# An antibody Fv against Sphingopyxis DnaA

The starting design was an antibody Fv that sat across several helices and adjoining loops of the chromosomal replication initiator DnaA from Sphingopyxis, holding on through its heavy chain. All structures and outcomes described here were computed, and none was measured experimentally.

Target: MTASPLDPRQLARDADAPLAVVRFLFAAAEDDPTLVRLIRGGALDQETVKLRRAIILVSKLHAYASLPQIGRALNRDHSSIQRSLNEAIQMLVEDASFRALCRQIVQTCARFRSAA

Starting design: VH: QVQLQESGPGLVKPSETLSLTCTVSGGPMRKRLDSWGWIRQPPGKGLEWIGSISGLLNRYYNPSLKSRVTISVDTSKNQFSLKMNSMTAADTAVYYCARAGYYYDESLGGARYSFFDYWGQGTLVTVSS VL: QSALTQPPSVSGAPGQRVAISCTGSSADIGVGYIVHWYQQLPRTAPKLLIYGASNRASGVPDRFSGSQSGTSASLVITGLQPEDEADYFCQSSDPRTNINVFGTGTKVTVL

In silico complex, binder last:
């Protein structure tokens, strides 16, 4: 099985998820396939949870993606995405490093907006 | 290969603040999953984790030391630092900086566990008047 | 501040087997926690030996092995060699809080 998560277009097709959301995932993971797998997997550590929250927030705000669409990109159901979105909004208010992370993800993906 | 080197004063007076810097070479500090930690070892005794800072700038401190410890990072200089206030003779120790890697196991409910895979050589800090 | 409990010392002749225990409460080693092991040669920094309970770090000989069950972990050295004379520390990692705790340390003496 060579189903590498290194290709955002292939993952978007396989998951039936918006390419823009999958590109936020890869930006958050710094194109590291291990981190893509962790984010899409069950890891509950604070670092991985912070990355998921950032992806969810920026996908909602900048790709206008629905909760089910984001859920397919992150291999999660939409109720889990809603809970994480609520947590991400709170974190955005309270945590300067989280705000910077969200900005960095969006900035990294700015080069794809004109090509989309 | 990642290498770490501690720098700072070897002698600190009681009640003063210890300030140490760790310089990272041989690899980037910018990986989001990597964490950077400080561990100390009083002479002839065991290891005590002081705290860590992640690539996402989350800070984690030993609860017994938290009130007097600050860890910060300067990625532009490939450095992270330790400040420890109100030093006493009991704080005399070799201070190590280290990189934390992680272990991830799907069979354990998807938990991620940190361990320290690269260590500096250590620097002795003596607290004496 | 809790520490993981290790025997202060163990000894063995060259070629023998020694085992080092690392014990704690269920809050330190139990379900949801993983133990790692470090070797500290005299006057040197610690070096990672075993991670994720049983995985050898790069370059570590297969005579070193780790296991974990319940509230206890074990490091076993078979075919003991003179260069194995060192201090050995376990460390637990709490994945929810990222709090780390080291064991009390064990001196291995090769007779």
């Amino acid at each position: 099985m060579t189903a590498s998560p290194l290709d955002p277009r292939q993952l978007a097709r396989d998951a039936d998820a918006p390419l823009a959301v999958v590109r936020f995932l890869f930006a958050a993971a710094e194109d590291d396939p291990t981190l893509v797998r962790l984010i899409r997997g069950g890891a509950l550590d604070q670092e991985t949870v912070k990355l998921r929250r950032a992806i969810i927030l920026v996908s909602k705000l900048h790709a206008y993606a629905s909760l089910p669409q984001i859920g397919r990109a992150l291999n999660r159901d939409h109720s889990s995405i809603q809970r994480s979105l609520n947590e991400a909004i709170q974190m955005l208010v309270e945590d300067a490093s989280f705000r910077a992370l969200c900005r960095q993800i969006v900035q990294t993906c700015a080069r794809f907006r004109s090509a989309a | 290969q990642v290498q770490l080197q501690e720098s700072g004063p070897g002698l600190v007076k009681p009640s003063e603040t210890l300030s140490l810097t760790c310089t990272v070479s041989g690899g980037p500090m910018r990986k989001r999953l990597d964490s950077w930690g400080w561990i100390r070892q009083p002479p002839g005794k065991g290891l005590e984790w002081i705290g860590s800072i992640s690539g996402l700038l989350n800070r984690y401190y030993n609860p017994s030391l938290k009130s007097r410890v600050t860890i910060s990072v300067d990625t532009s200089k490939n450095q992270f630092s330790l400040k420890m206030n109100s030093m006493t003779a009991a704080d005399t120790a070799v201070y190590y900086c280290a990189r934390a890697g992680y272990y991830y196991d799907e069979s354990l409910g998807g938990a991620r566990y940190s361990f320290f895979d690269y260590w500096g050589q250590g620097t002795l800090v003596t607290v004496s008047s | 501040q809790s520490a993981l409990t290790q025997p202060p010392s163990v000894s063995g002749a060259p070629g023998q087997r020694v085992a080092i225990s690392c014990t704690g409460s269920s809050a330190d080693i139990g379900v949801g926690y993983i133990v790692h092991w470090y070797q500290q040669l005299p006057r040197t920094a610690p070096k990672l030996l075993i991670y994720g309970a049983s995985n050898r770090a790069s370059g570590v000989p297969d005579r070193f092995s780790g296991s974990q069950s319940g509230t206890s972990a074990s490091l076993v050295i078979t075919g003991l060699q003179p260069e194995d004379e060192a201090d050995y520390f376990c460390q637990s990692s709490d994945p929810r809080t990222n709090i780390n705790v080291f064991g009390t340390g064990t001196k291995v003496t090769v007779l």

Binder residues carry H: or L: for the heavy or light chain, and target residues have no prefix. Numbering is sequential along each chain.

In CDR-H1, H:Arg32 formed a salt bridge with Glu30 amid a network of hydrogen bonds. In CDR-H2, H:Ser54, H:Asn58 and H:Tyr60 converged on Glu47, while H:Leu56 lay against Leu51 and Leu101. CDR-H3 placed H:Tyr104 on Leu38, and paired H:Glu106 with Arg37 and H:Arg112 with Asp45. Each round altered the best design so far, called the incumbent, and was judged against it.

## Round 1: H:Tyr102Phe

H:Tyr102Phe left predicted affinity about the same. This CDR-H3 tyrosine had only grazed Thr34, whereas phenylalanine settled against Thr34 and Leu38, and H:Arg112 also reached Leu38. The added contact brought no evident benefit, and the substitution was not kept.

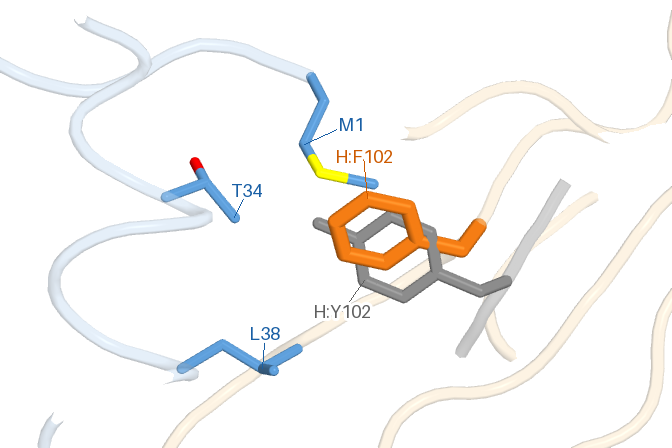
H:Tyr102Phe with Met1, Thr34 and Leu38, showing the old side chain in gray, the new in orange and target residues in blue. Only one of the repeated predictions is pictured each time, with dashes for its possible hydrogen bonds; the description keeps to bonds found in a majority of the models.

## Round 2: H:Tyr60Phe

With H:Tyr60Phe, the design was predicted to bind more weakly. Removing the hydroxyl eliminated hydrogen bonds to Gln46 and Glu47, although the ring rested against Glu47. Nearby, H:Leu56 lost its backbone hydrogen bond to Lys50 and H:Leu57 left Ser97. The hydroxyl probably helped seat CDR-H2, and tyrosine stayed.

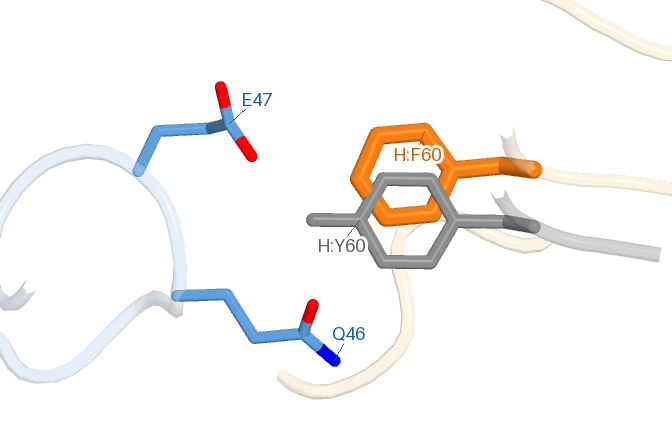
H:Tyr60Phe beside Gln46 and Glu47.

## Round 3: H:Leu33Arg

H:Leu33Arg, in CDR-H1, came out ahead in the prediction. Leucine had touched Leu35, while arginine lay against Asp32 and formed a salt bridge with it. Pairing with this acidic loop residue plausibly explained the gain. Elsewhere, H:Arg112 picked up Leu38 and H:Tyr60 lost its hydrogen bond to Gln46, suggesting that this bond was dispensable. The variant became the incumbent.

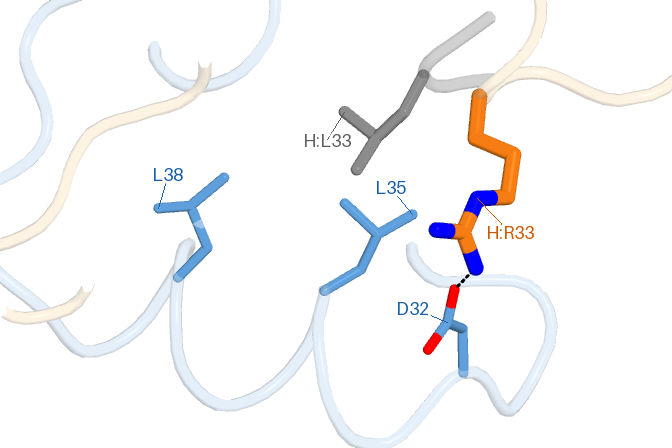
H:Leu33Arg with Asp32, Leu35 and Leu38.

## Round 4: L:Arg96Ile + L:Asn98Ser

Predicted affinity was higher with L:Arg96Ile + L:Asn98Ser, in CDR-L3. Arginine had skimmed Leu44, Asp45 and Gln46, whereas isoleucine made a hydrophobic contact with Leu44. Position L:98 remained peripheral, brushing Asp45 instead of Glu47.

In the heavy chain, H:Tyr102 reached Leu38 and H:Tyr104 gained a hydrogen bond to the Arg37 backbone, while H:Arg112 lost its salt bridge to Asp45. Better nonpolar packing may have helped, but neither substitution was tested alone. Both were carried forward.

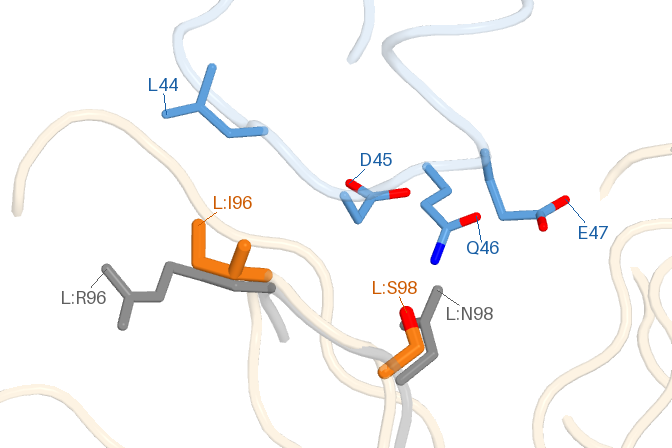
L:Arg96Ile + L:Asn98Ser along Leu44, Asp45, Gln46 and Glu47.

## Round 5: H:Leu57Asn

H:Leu57Asn, in CDR-H2, finished level with the incumbent in the prediction. Asparagine lay against Ser97 as leucine had, so this contact apparently did not require a hydrophobic side chain. Leucine was retained.

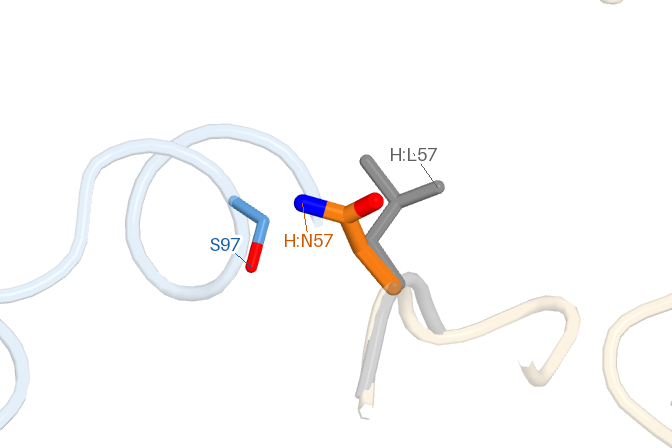
H:Leu57Asn next to Ser97.

## Round 6: H:Asn58Arg + H:Tyr104Phe + H:Glu106Leu

The combination H:Asn58Arg + H:Tyr104Phe + H:Glu106Leu was predicted to bind far more weakly. In the incumbent, H:Asn58 hydrogen-bonded to Glu47 and Lys50, H:Tyr104 bonded to the backbone of Arg37, and H:Glu106 paired with its charge. The variant could not be placed reliably on the target, so its contacts were unknown. Disrupting those polar interactions was a plausible cause, though no single substitution could be blamed. None was kept.

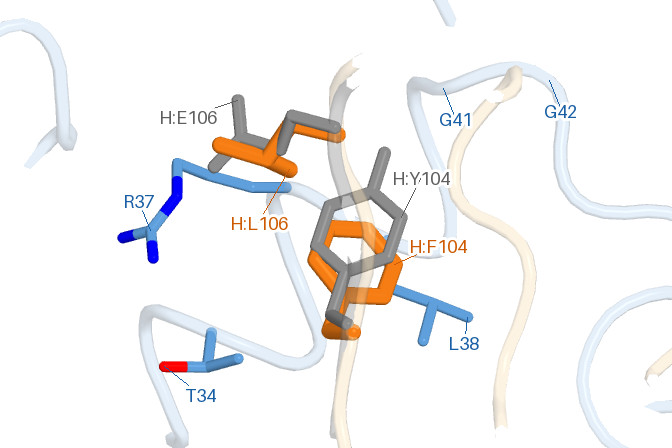
H:Tyr104Phe + H:Glu106Leu, laid onto the earlier design's pose, near Thr34, Arg37 and Leu38.

## Round 7: H:Arg32Lys

H:Arg32Lys gave a much lower predicted affinity. Lysine preserved the salt bridge to Glu30 and the contact with Leu101, but lost the hydrogen bonds to Gln104 and to the backbone of Ala27 and Ala28. Farther away, the H:Tyr104 bond to Arg37 and the L:Ile96 contact with Leu44 disappeared.

Positive charge alone seemed insufficient. Arginine's flat guanidinium group can donate hydrogen bonds across a wider span than lysine's amine, and this site probably needed that geometry. Arginine stayed.

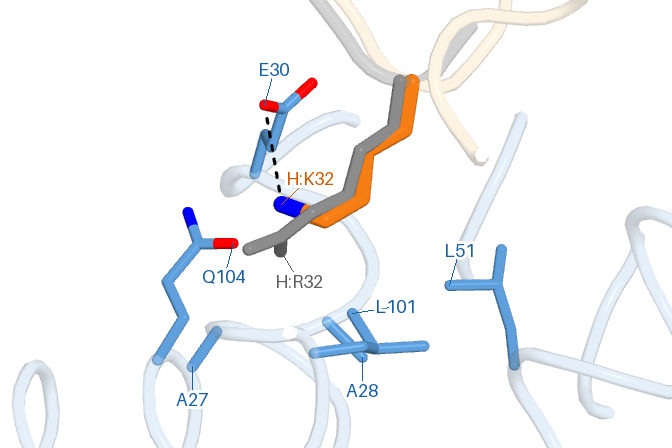
H:Arg32Lys among Ala27, Ala28, Glu30, Leu101 and Gln104.

## Round 8: H:Tyr60Thr + H:Arg112Lys + L:Ile96Leu

H:Tyr60Thr + H:Arg112Lys + L:Ile96Leu fell far behind in the prediction. The short threonine made no lasting contact where tyrosine had engaged Gln46 and Glu47. Lysine formed a salt bridge with Asp45 but lacked arginine's contact with Glu47, and leucine still met Leu44. Reduced side-chain contact with Glu47 may have contributed, although the effects could not be separated. The incumbent stood.

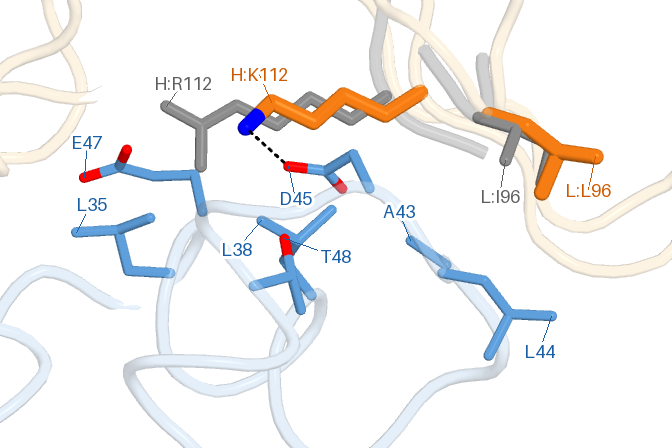
H:Arg112Lys + L:Ile96Leu with Leu38, Leu44, Asp45 and Glu47.

## Round 9: H:Tyr104Ile

Predicted affinity was lower after H:Tyr104Ile. Tyrosine had covered Arg37 and Leu38 and bonded to the Arg37 backbone. Isoleucine touched Thr34 and Leu38, while H:Tyr102 lost its hold on those same residues. The branched side chain seemed to abandon Arg37 and unsettle its neighbor, and it was not adopted.

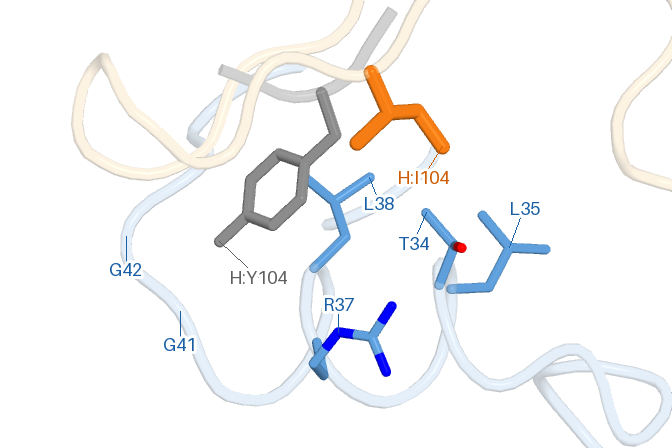
H:Tyr104Ile near Thr34, Arg37 and Leu38.

## Round 10: H:Tyr102Ile + H:Arg112Met

The variant carrying H:Tyr102Ile + H:Arg112Met was predicted to bind much more weakly. Isoleucine kept Thr34 but not Leu38, and methionine kept Leu38 and Asp45 but not Glu47. The binder's contacts through H:Leu57 and L:Ile96 also lapsed. Removing a positive charge beside acidic residues could have been costly, but the pair did not isolate that effect. It was discarded.

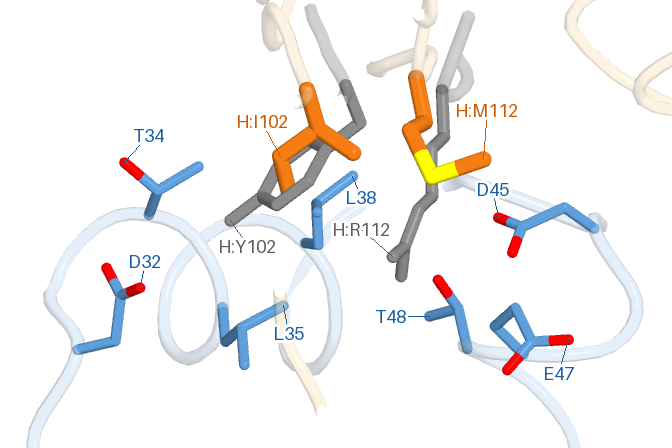
H:Tyr102Ile + H:Arg112Met with Thr34, Leu38, Asp45 and Glu47.

## Round 11: H:Ser54Lys + H:Tyr60Ser + H:Tyr102Arg

H:Ser54Lys + H:Tyr60Ser + H:Tyr102Arg came out far behind in the prediction. The substitutions replaced hydrogen-bond partners of Glu47 with side chains of very different length, and put a charge where H:Tyr102 had met Thr34 and Leu38. No dependable binding geometry emerged to show which change mattered, and the incumbent remained.

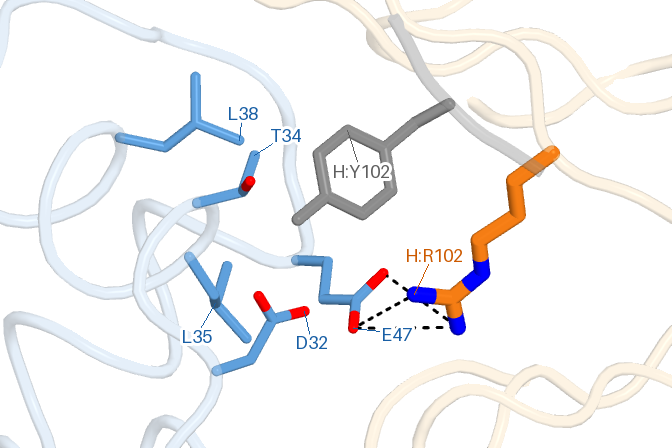
H:Tyr102Arg with Asp32, Thr34, Leu35 and Leu38.

## Round 12: H:Leu57Asn + H:Arg112Gln + L:Ile96Leu

Predicted affinity dropped sharply with H:Leu57Asn + H:Arg112Gln + L:Ile96Leu. Asparagine and leucine maintained the contacts with Ser97 and Leu44, respectively. Glutamine hydrogen-bonded to Asp45 but no longer touched Glu47, and H:Tyr102 came away from Thr34 and Leu38. Because H:Leu57Asn had been neutral alone, suspicion fell on the other substitutions, particularly the loss of arginine. The set was dropped.

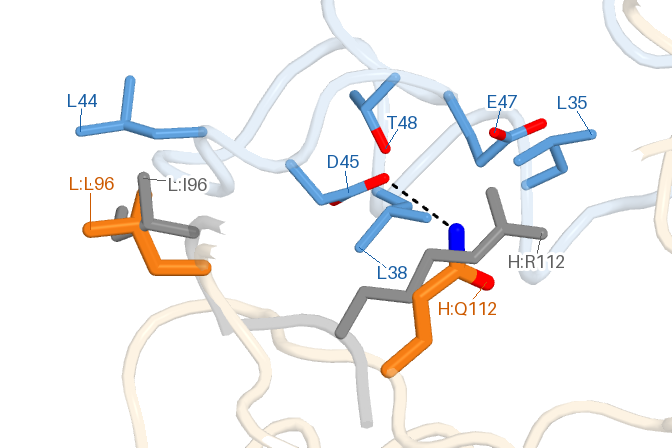
H:Arg112Gln + L:Ile96Leu beside Leu38, Leu44, Asp45 and Glu47.

## Round 13: H:Arg112Tyr

H:Arg112Tyr by itself put the design far behind in the prediction. Tyrosine touched Leu38 and Asp45 but not Glu47, while H:Arg32 lost its salt bridge and L:Ile96 left Leu44.

This round isolated position H:112. Every replacement tried there, including lysine, had lost contact with Glu47, which suggested that arginine's reach and shape mattered along with its charge. Arginine was retained.

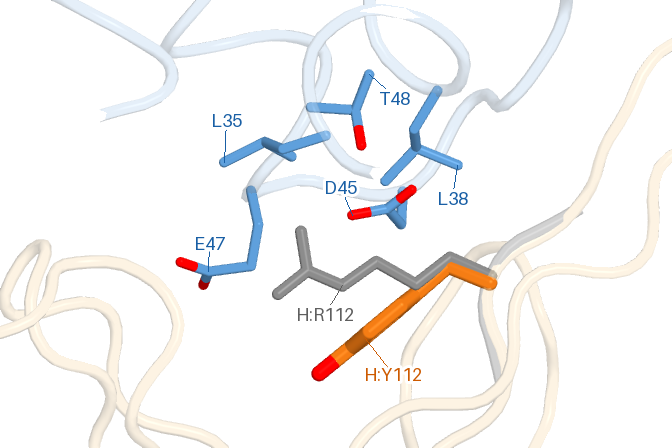
H:Arg112Tyr with Leu38, Asp45 and Glu47.

## Round 14: H:Arg30Ser + H:Ser35Ile + H:Tyr102Ile

With H:Arg30Ser + H:Ser35Ile + H:Tyr102Ile, the design was predicted to bind more tightly. In CDR-H1, position H:30 only grazed Glu30 before and after, and H:Ile35 brushed Glu47 where serine had made no stable contact. H:Ile102 met Thr34 and Leu38, as tyrosine had.

The clearer changes lay elsewhere. H:Arg33 settled against Asp32 and Leu35, and H:Arg112 regained its salt bridge to Asp45, although H:Tyr104 lost its bond to the Arg37 backbone. The benefit may therefore have been indirect, and it could not be assigned to any one substitution. All three entered the incumbent.

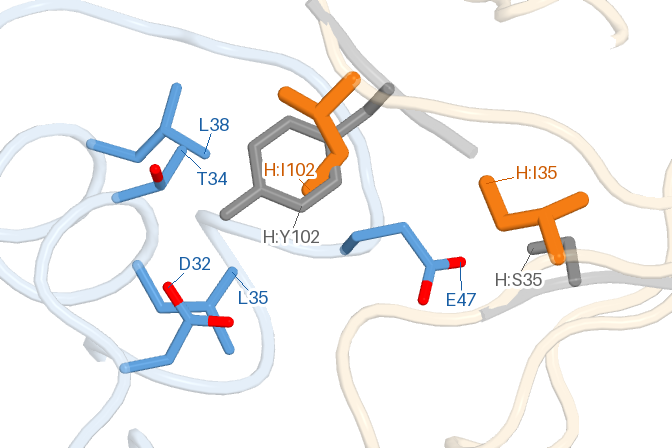
H:Ser35Ile + H:Tyr102Ile with Asp32, Thr34, Leu35, Leu38 and Glu47.

## Round 15: H:Ser30Ala

H:Ser30Ala made no appreciable difference to predicted affinity. Alanine, like serine, made only glancing contact with Glu30, consistent with a position at the rim of the interface. Serine stayed.

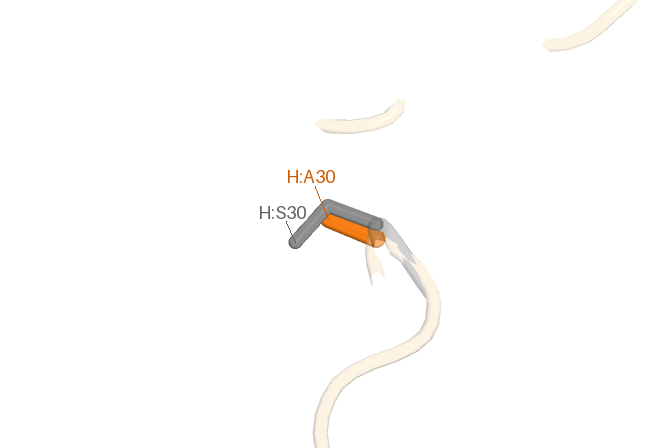
H:Ser30Ala, with no target residue close enough to be drawn.

## The final design

The best design came from round 14 and carried H:Arg30Ser + H:Leu33Arg + H:Ser35Ile + H:Tyr102Ile + L:Arg96Ile + L:Asn98Ser. It was predicted to bind far more tightly than the starting design, and its interface was modelled with confidence.

Final design: VH: QVQLQESGPGLVKPSETLSLTCTVSGGPMSKRRDIWGWIRQPPGKGLEWIGSISGLLNRYYNPSLKSRVTISVDTSKNQFSLKMNSMTAADTAVYYCARAGIYYDESLGGARYSFFDYWGQGTLVTVSS VL: QSALTQPPSVSGAPGQRVAISCTGSSADIGVGYIVHWYQQLPRTAPKLLIYGASNRASGVPDRFSGSQSGTSASLVITGLQPEDEADYFCQSSDPITSINVFGTGTKVTVL

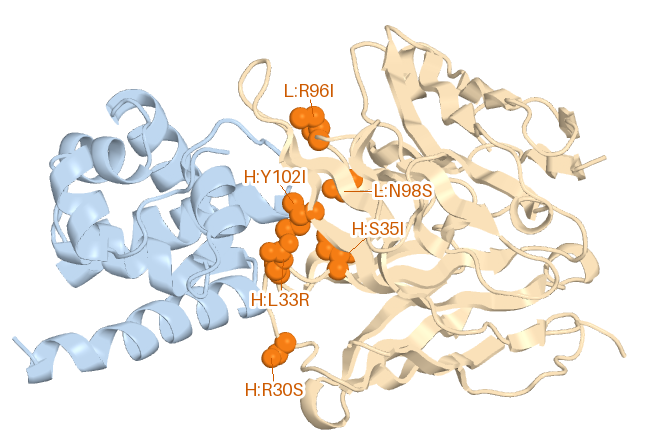
The whole final complex, with the target in pale blue, the binder in pale orange and side chains that differ from the start as orange spheres.

## What the target wanted from a binder

The predictions favored arginine at three positions: H:32 for the network around Ala27, Ala28, Glu30 and Gln104, H:33 for Asp32, and H:112 for Asp45 and Glu47. They also favored hydrogen-bond donors around Glu47, most clearly H:Tyr60. H:Ser54 and H:Asn58 shared that role, and H:Glu106 paired with Arg37, but these were never varied alone.

Nonpolar contacts completed the preferred interface, with H:Tyr104 across Arg37 and Leu38, an aromatic or aliphatic side chain at H:102, and L:Ile96 on Leu44. H:Leu56, which was never varied, covered Leu51 and Leu101. Positions H:30 and H:57 tolerated modest changes.

The predictions argued against replacing H:Arg32, even with lysine, or giving up H:Arg112. They also disfavored removing the hydroxyl of H:Tyr60, exchanging H:Tyr104 for isoleucine, and altering several polar partners of Glu47 and Arg37 at once.